User: How does a binder grip a helical surface where greasy side chains sit among charged ones, burying the former without stranding the latter? The target is a bacterial transcriptional activator domain-containing protein from the Terrabacteria group.

Target: MLPEDGPAEWVLEHRERTRSMAVETAEALAQLQLQQGDAEGAAKACLEGLRADRFHDPFWRMLIQARDRAGDRMAASRARTDYQAILSELGLPADDRA

Starting 79-residue minibinder: MSIISFFIAVPKKLLKNSNSKYSRRIARRIIRQLEELEEREEEEEEEEEEEEEEEEEKLLGLLFRLIIALIKRIREEAR

Backbone model:
Amino acid sequence: MLPEDGPAEWVLEHRERTRSMAVETAEALAQLQLQQGDAEGAAKACLEGLRADRFHDPFWRMLIQARDRAGDRMAASRARTDYQAILSELGLPADDRA
Amino acid sequence: MSIISFFIAVPKKLLKNSNSKYSRRIARRIIRQLEELEEREEEEEEEEEEEEEEEEEKLLGLLFRLIIALIKRIREEAR
């Protein structure tokens, strides 16, 4: 059953495990960088993590936080707008973000 | 020898040399995740489609860069 459909499903499962590891690694990196005051490094780590999973909510929140701490208001505002678009894709309420 | 086996060795070395409990905890988690991925890879190594292979290579490259960056950060904290 799974082995017969397995080639495509097996590859998708492996890819999803690799994606999950990339998300976890990027999250740990971004958290360490924020703790150390490296806001630019944390923002970069979040962006790398979003390449693995654009729907991972903690990256969006940490990215916005990092860009605010770096004083890059234009980048932080753009990240907030992009986060709103992601929430809309997920069907989440717009006033949930306030 | 798989690429994952190579990457497991690096955080294991870092785990031995780190004095930070937070950094050691992260390294242990990465090692565990890499070992699980290695076991799955060995079991599911049959289909090669150009498109799926290309996507997997991009994800693995991303993961590799992230692991190296994290290990460098843990090394700096070990001081």

Model: It has to match both shape and charge. Every structure and binding effect here is a model's prediction, with no measurement behind it.

User: The starting binder has no reliable docked position, so its contacts are unknown. What is the expected effect of E36F in helix 2, E52K in the following loop, and A69Q and L70K in helix 3?

Model: They are expected to diminish binding. This candidate also lacks a settled position, so contacts cannot explain why. The start remains the baseline.

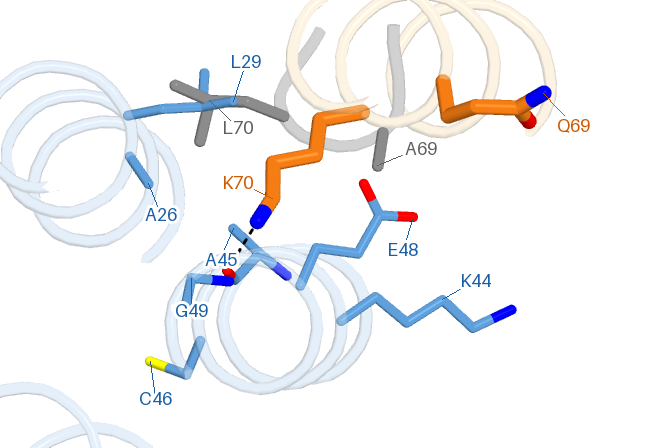
L70K and A69Q near target A26, L29 and E48, overlaid with old side chains gray, new ones orange and target residues blue. The close-ups each come from a single predicted structure, whose polar contacts are dashed; only those that persist from model to model count as bonds in the text.

User: Do E43K in helix 2 and E56S, R73K and E77Q in helix 3 reduce affinity?

Model: No, they raise predicted affinity and become the baseline. The binder now docks, with K73 lying against target L29, L32 and Q33, hydrogen-bonding to Q36 and pairing with D38. The other three touch little or nothing, so lysine's greasy stem and charged tip may matter most, though no mutation is isolated.

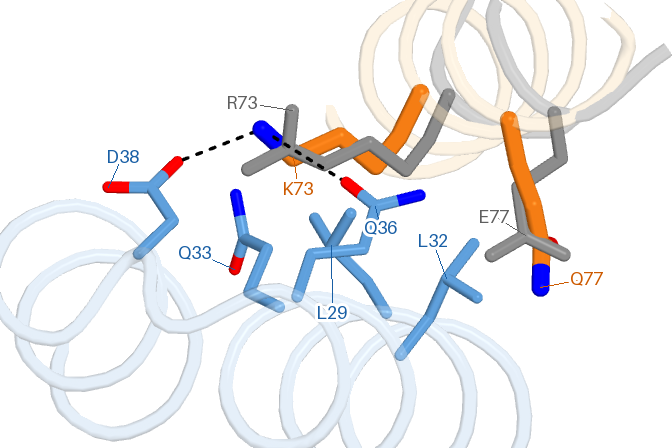
R73K and E77Q beside target L29, L32, Q36 and D38.

User: In helix 3, L60 touches target T18, L62 target E48, R51 and A52, and L63 target M21 and A22. What do L60H, L62Y and L63Y, with K73W replacing that lysine, do to affinity?

Model: They reduce it in the model, and docking becomes uncertain. The rings may crowd the interface, and tryptophan cannot keep the salt bridge.

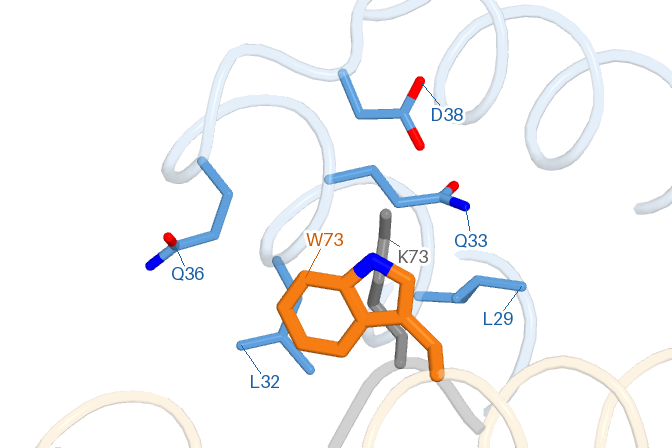
K73W beside target L29, L32, Q36 and D38.

User: Is S23Y, E47R and L66H an upgrade? Of these, only L66 has steady contacts, with target A22, T25, A26 and E48.

Model: No, a large predicted downgrade, with no dependable binding position. Polar histidine probably suits that alanine-lined patch poorly.

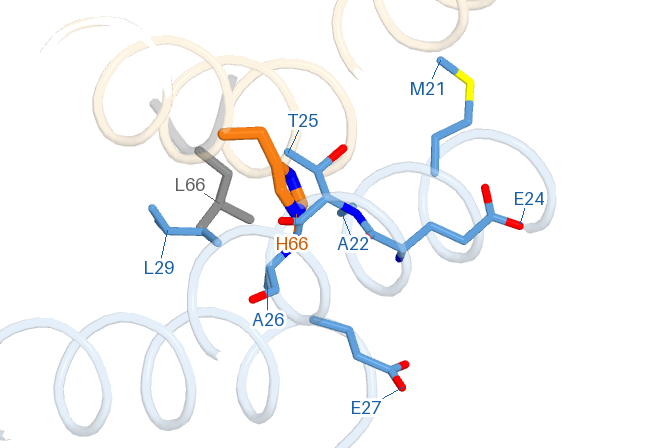
L66H overlaid near target A22, T25 and A26.

User: What should I expect from Y22F, E36T and E44I in helix 2, plus E51F in the loop? Only E44 steadily touches the target, at W10.

Model: Enhanced binding is expected, and all four carry forward. I44 covers target W10, V11 and H14, with F51 joining it on the last two. T36 grazes target R17, and F22 has no steady partner. Replacing acids with hydrophobic groups plausibly suits this largely nonpolar patch.

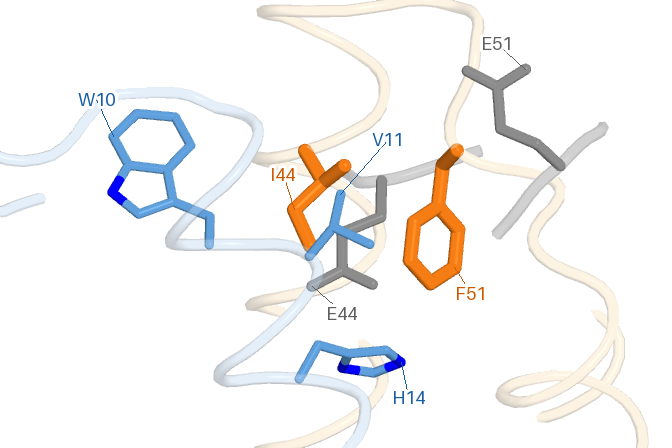
E44I and E51F beside target W10, V11 and H14.

User: T36 grazes target R17, and E47 now rests on target W10. Do T36E and E47R reduce affinity?

Model: No, predicted affinity rises, making this the baseline. The restored E36 pairs with target R17 and touches M21, while R47 keeps target W10 and bridges to E4. Either charge pair could contribute, although binder R29 loses its bridge to target E24.

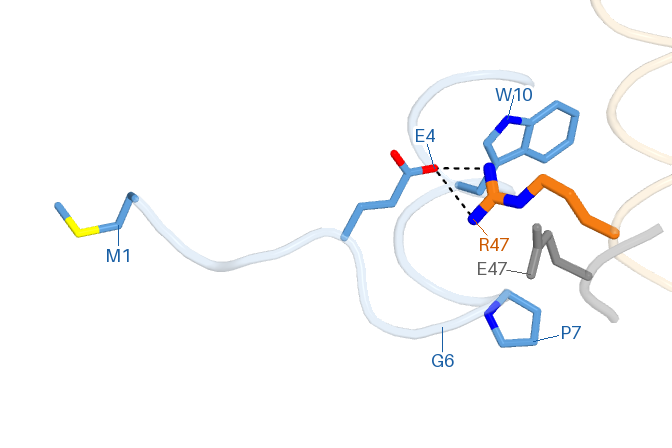
E47R beside target E4 and W10.

User: R47 holds those contacts, S56 skims target V11, H14, R15 and T18, L59 sits on target T18, R19 and A52, and L60 brushes target T18. What do R47G, S56E, L59Y and L60I do?

Model: They sharply reduce computed affinity and leave the placement unresolved. Glycine may loosen helix 2, while the larger residues at 56 and 59 may not fit.

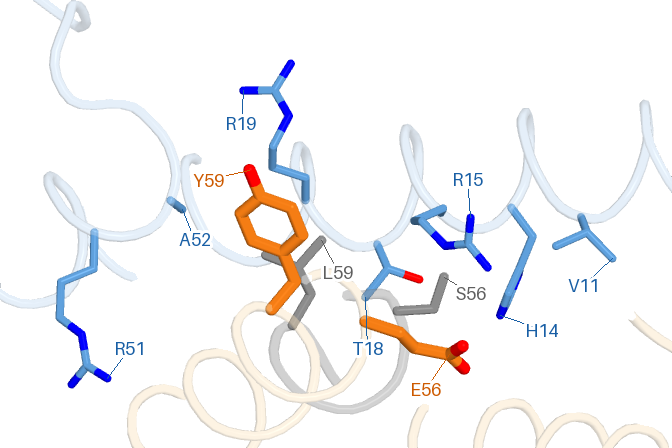
L59Y and S56E near target R15, T18, R19 and A52.

User: Is E36L, R65Y and L66Y an upgrade? E36 pairs with target R17, R65 with target E48, and L66 covers target A22, T25 and A26.

Model: No, a large modelled downgrade, without reliable docking. Two salt bridges are removed, and tyrosine may be too bulky at 66.

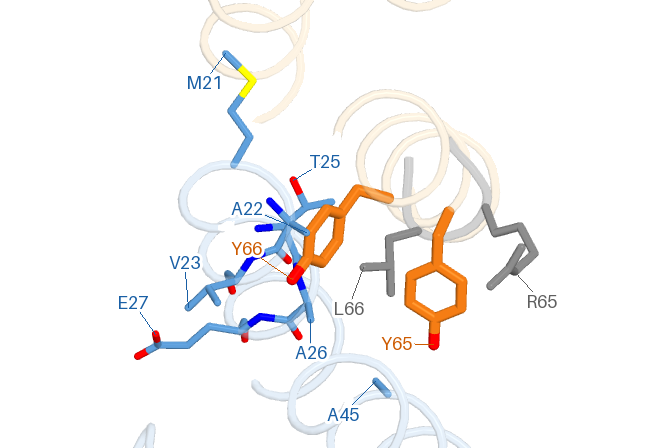
L66Y and R65Y overlaid near target A22, T25 and A26.

User: What is the expected effect of E53D, A69I and L70A? Loop residue E53 touches target V11 and pairs with R15, A69 grazes target L29, and L70 lies against target A28 and L29.

Model: They should enhance binding, and the baseline takes all three. D53 keeps both partners, I69 settles onto target L29, and A70 skims target L29 and L32. Binder F22 and I26 gain contacts with target Q31 and L32, respectively, so redistributing bulk may help seat helix 2.

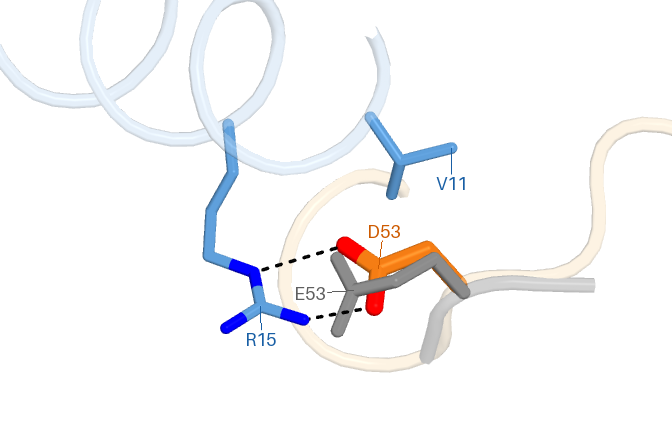
E53D beside target V11 and R15.

User: Do R47V, D53E, L63I and L66H reduce affinity? R47 touches target W10, D53 target V11 and R15, and the leucines together cover target M21, A22, T25 and A26.

Model: Yes, predicted affinity falls steeply, and no clear docking remains. Glutamate is tolerated at 53 in earlier baselines, so suspicion falls more on the recurring H66, without proof.

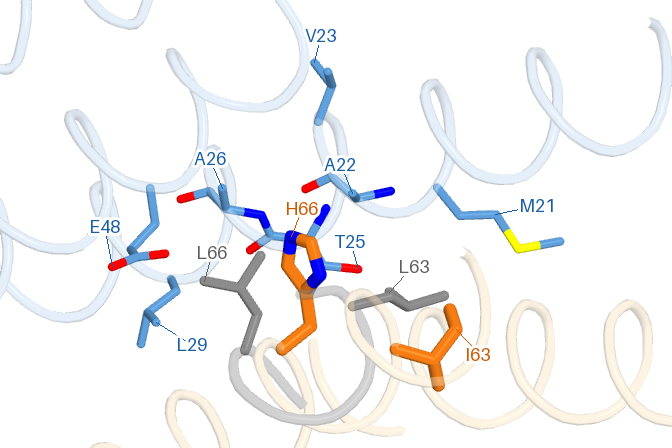
L66H and L63I overlaid near target M21, A22, T25 and A26.

User: In helix 2, S23 has no steady partner, while R40 lies against target H14 and the similarly charged R17. What do S23Y and R40V do to affinity?

Model: They raise it greatly in the model, and both are kept. Y23 reaches target L32 and Q35, and V40 rests on target R17 and M21. Binder R29 also engages target E27, A28 and Q31. Added packing and relief of charge repulsion are both plausible causes.

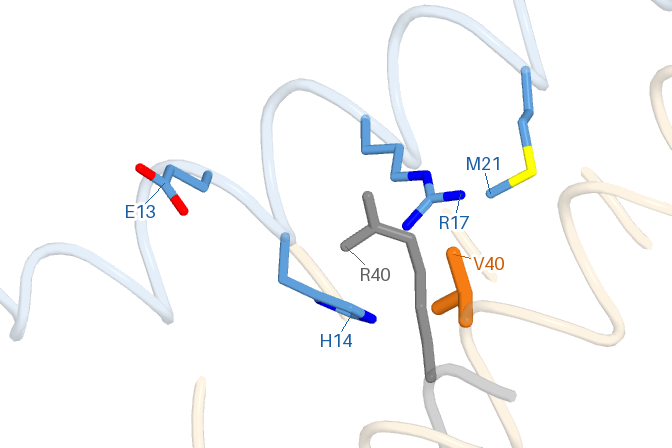
R40V beside target H14, R17 and M21.

User: Is R29K, I30Q, E55Q and R65Y an upgrade? R29 has those new partners, I30 brushes target T25 and A28, and E55 and R65 pair with target R19 and E48, respectively.

Model: No, a large predicted downgrade. K29 merely grazes target E24, and Q30 target T25. Q55 and Y65 still touch target R15 and E48, but three salt bridges disappear, probably explaining much of the loss.

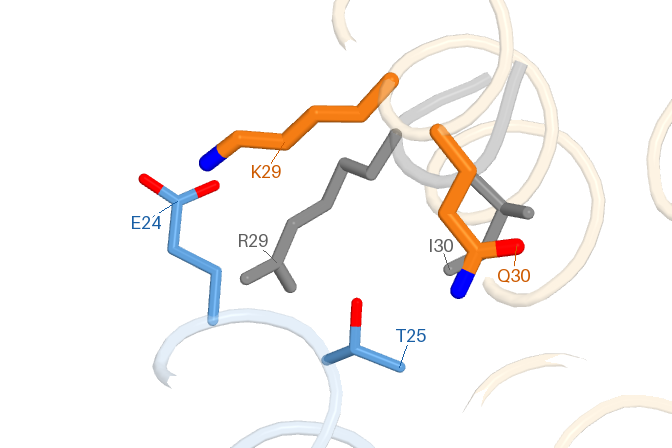
R29K and I30Q overlaid near target E24 and T25.

User: What should F6R, R47V, L66F and I67A do to binding? F6 in helix 1 has no steady partner, R47 touches target W10, L66 covers its alanine-lined patch, and I67 skims target T25.

Model: They are expected to diminish it. F66 stays on target T25 and A26 but trades A22 for L29 and E48, suggesting the ring fits differently. V47 loses target W10, while contacts at 6 and 67 are unchanged.

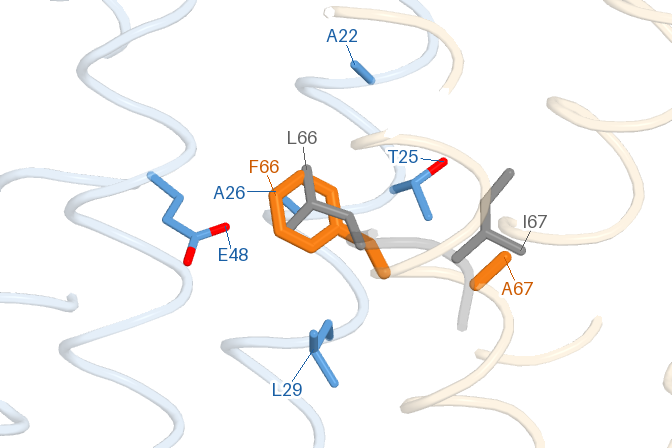
L66F and I67A near target A22, T25, A26 and L29.

User: Do E36R, R47Q and L60K reduce affinity? E36 contacts target R17 and M21, R47 target W10, and L60 just reaches target T18.

Model: No, predicted affinity stays about level, and the baseline stands. R36 hydrogen-bonds to target S20 and keeps M21, while Q47 and K60 retain their predecessors' contacts. The salt bridge at 36 therefore seems replaceable.

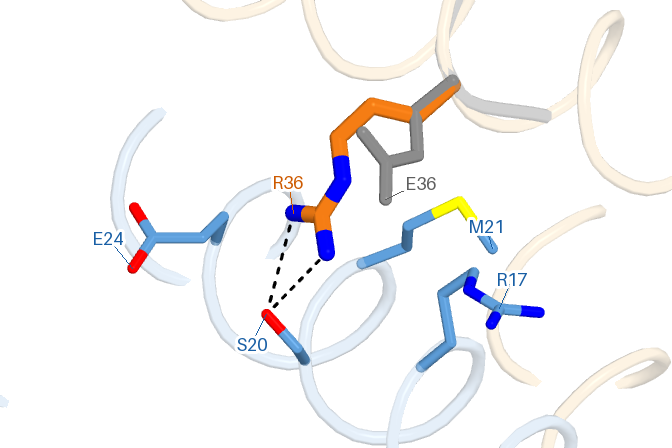
E36R beside target R17, S20 and M21.

User: With E36 on target R17 and M21, and L59 on target T18, R19 and A52, what do E36Y and L59F do?

Model: They reduce computed affinity. Y36 adds hydrogen bonds to target T18 and F59 reaches target R15, but the salt bridge at 36 goes, and binder R29 loses its bonds to target E27 and Q31. The rings may shift the binder at a cost elsewhere.

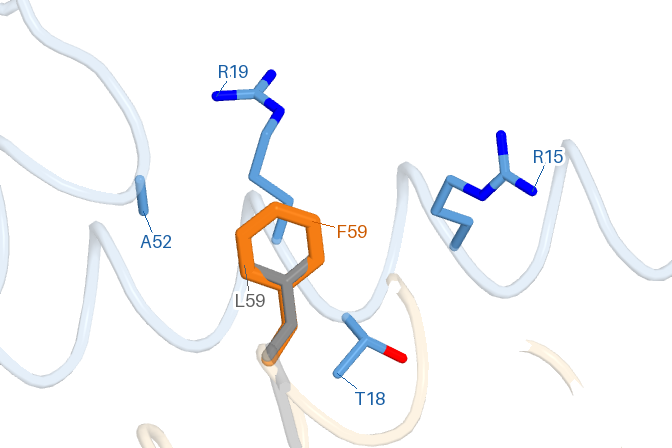
L59F beside target R15, T18, R19 and A52.

User: Is L60V with L66E an upgrade? L60 grazes target T18, and L66 covers target A22, T25 and A26.

Model: No, a large predicted downgrade, with docking uncertain again. Since 60 is peripheral, the likelier cause is the cost of burying a carboxylate at 66.

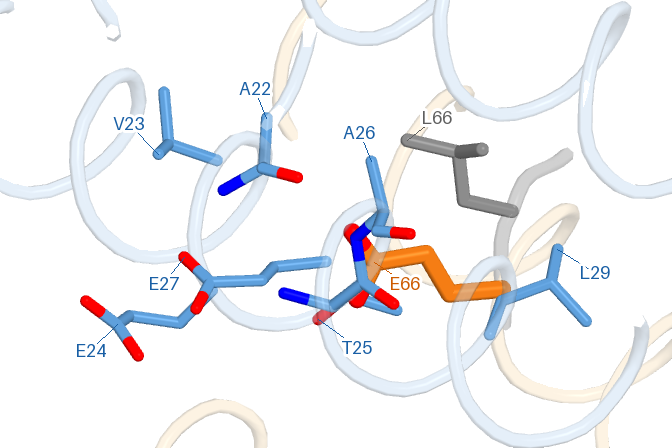
L66E overlaid near target A22, T25 and A26.

User: Which candidate is best overall, and what does this target want?

Model: The baseline that gains S23Y and R40V is predicted to bind far better than the start. It also carries Y22F, K43 from E43K, E44I, E47R, E51F, E53D, E56S, A69I, L70A, R73K and E77Q.

Its sequence: MSIISFFIAVPKKLLKNSNSKFYRRIARRIIRQLEELEEVEEKIEEREEEFEDEESEKLLGLLFRLIIIAIKKIREQAR

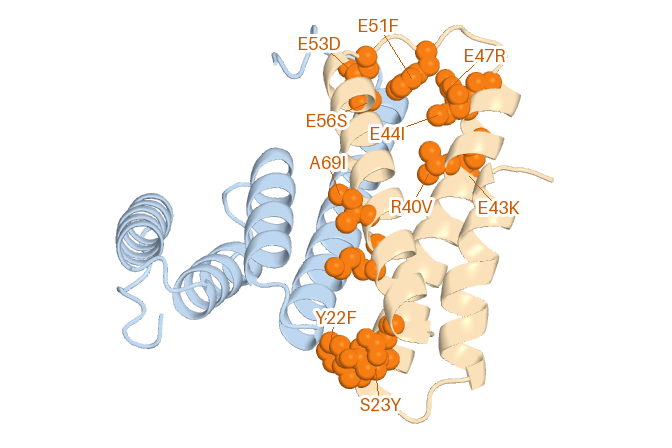
The final complex, with the target pale blue, the binder pale orange and side chains that differ from the start as orange spheres.

The predictions favor an aliphatic strip on binder helix 3, where L59, L62, L63, L66 and I69 meet the target's alanines, threonines, M21 and L29. They favor hydrophobic cover at both ends: binder F22 and Y23 on target L32 and Q35, and binder I44 and F51 around target W10, V11 and H14.

Around that packing they favor complementary charges, with binder R29, D53, E55, R65 and K73 facing target E27, R15, R19, E48 and D38, respectively, and a small nonpolar residue at binder position 40.

They disfavor polar, charged or aromatic replacements for L66, rings along the leucine strip, and removing several salt bridges together. Because every candidate combines mutations, each single-position preference remains an inference.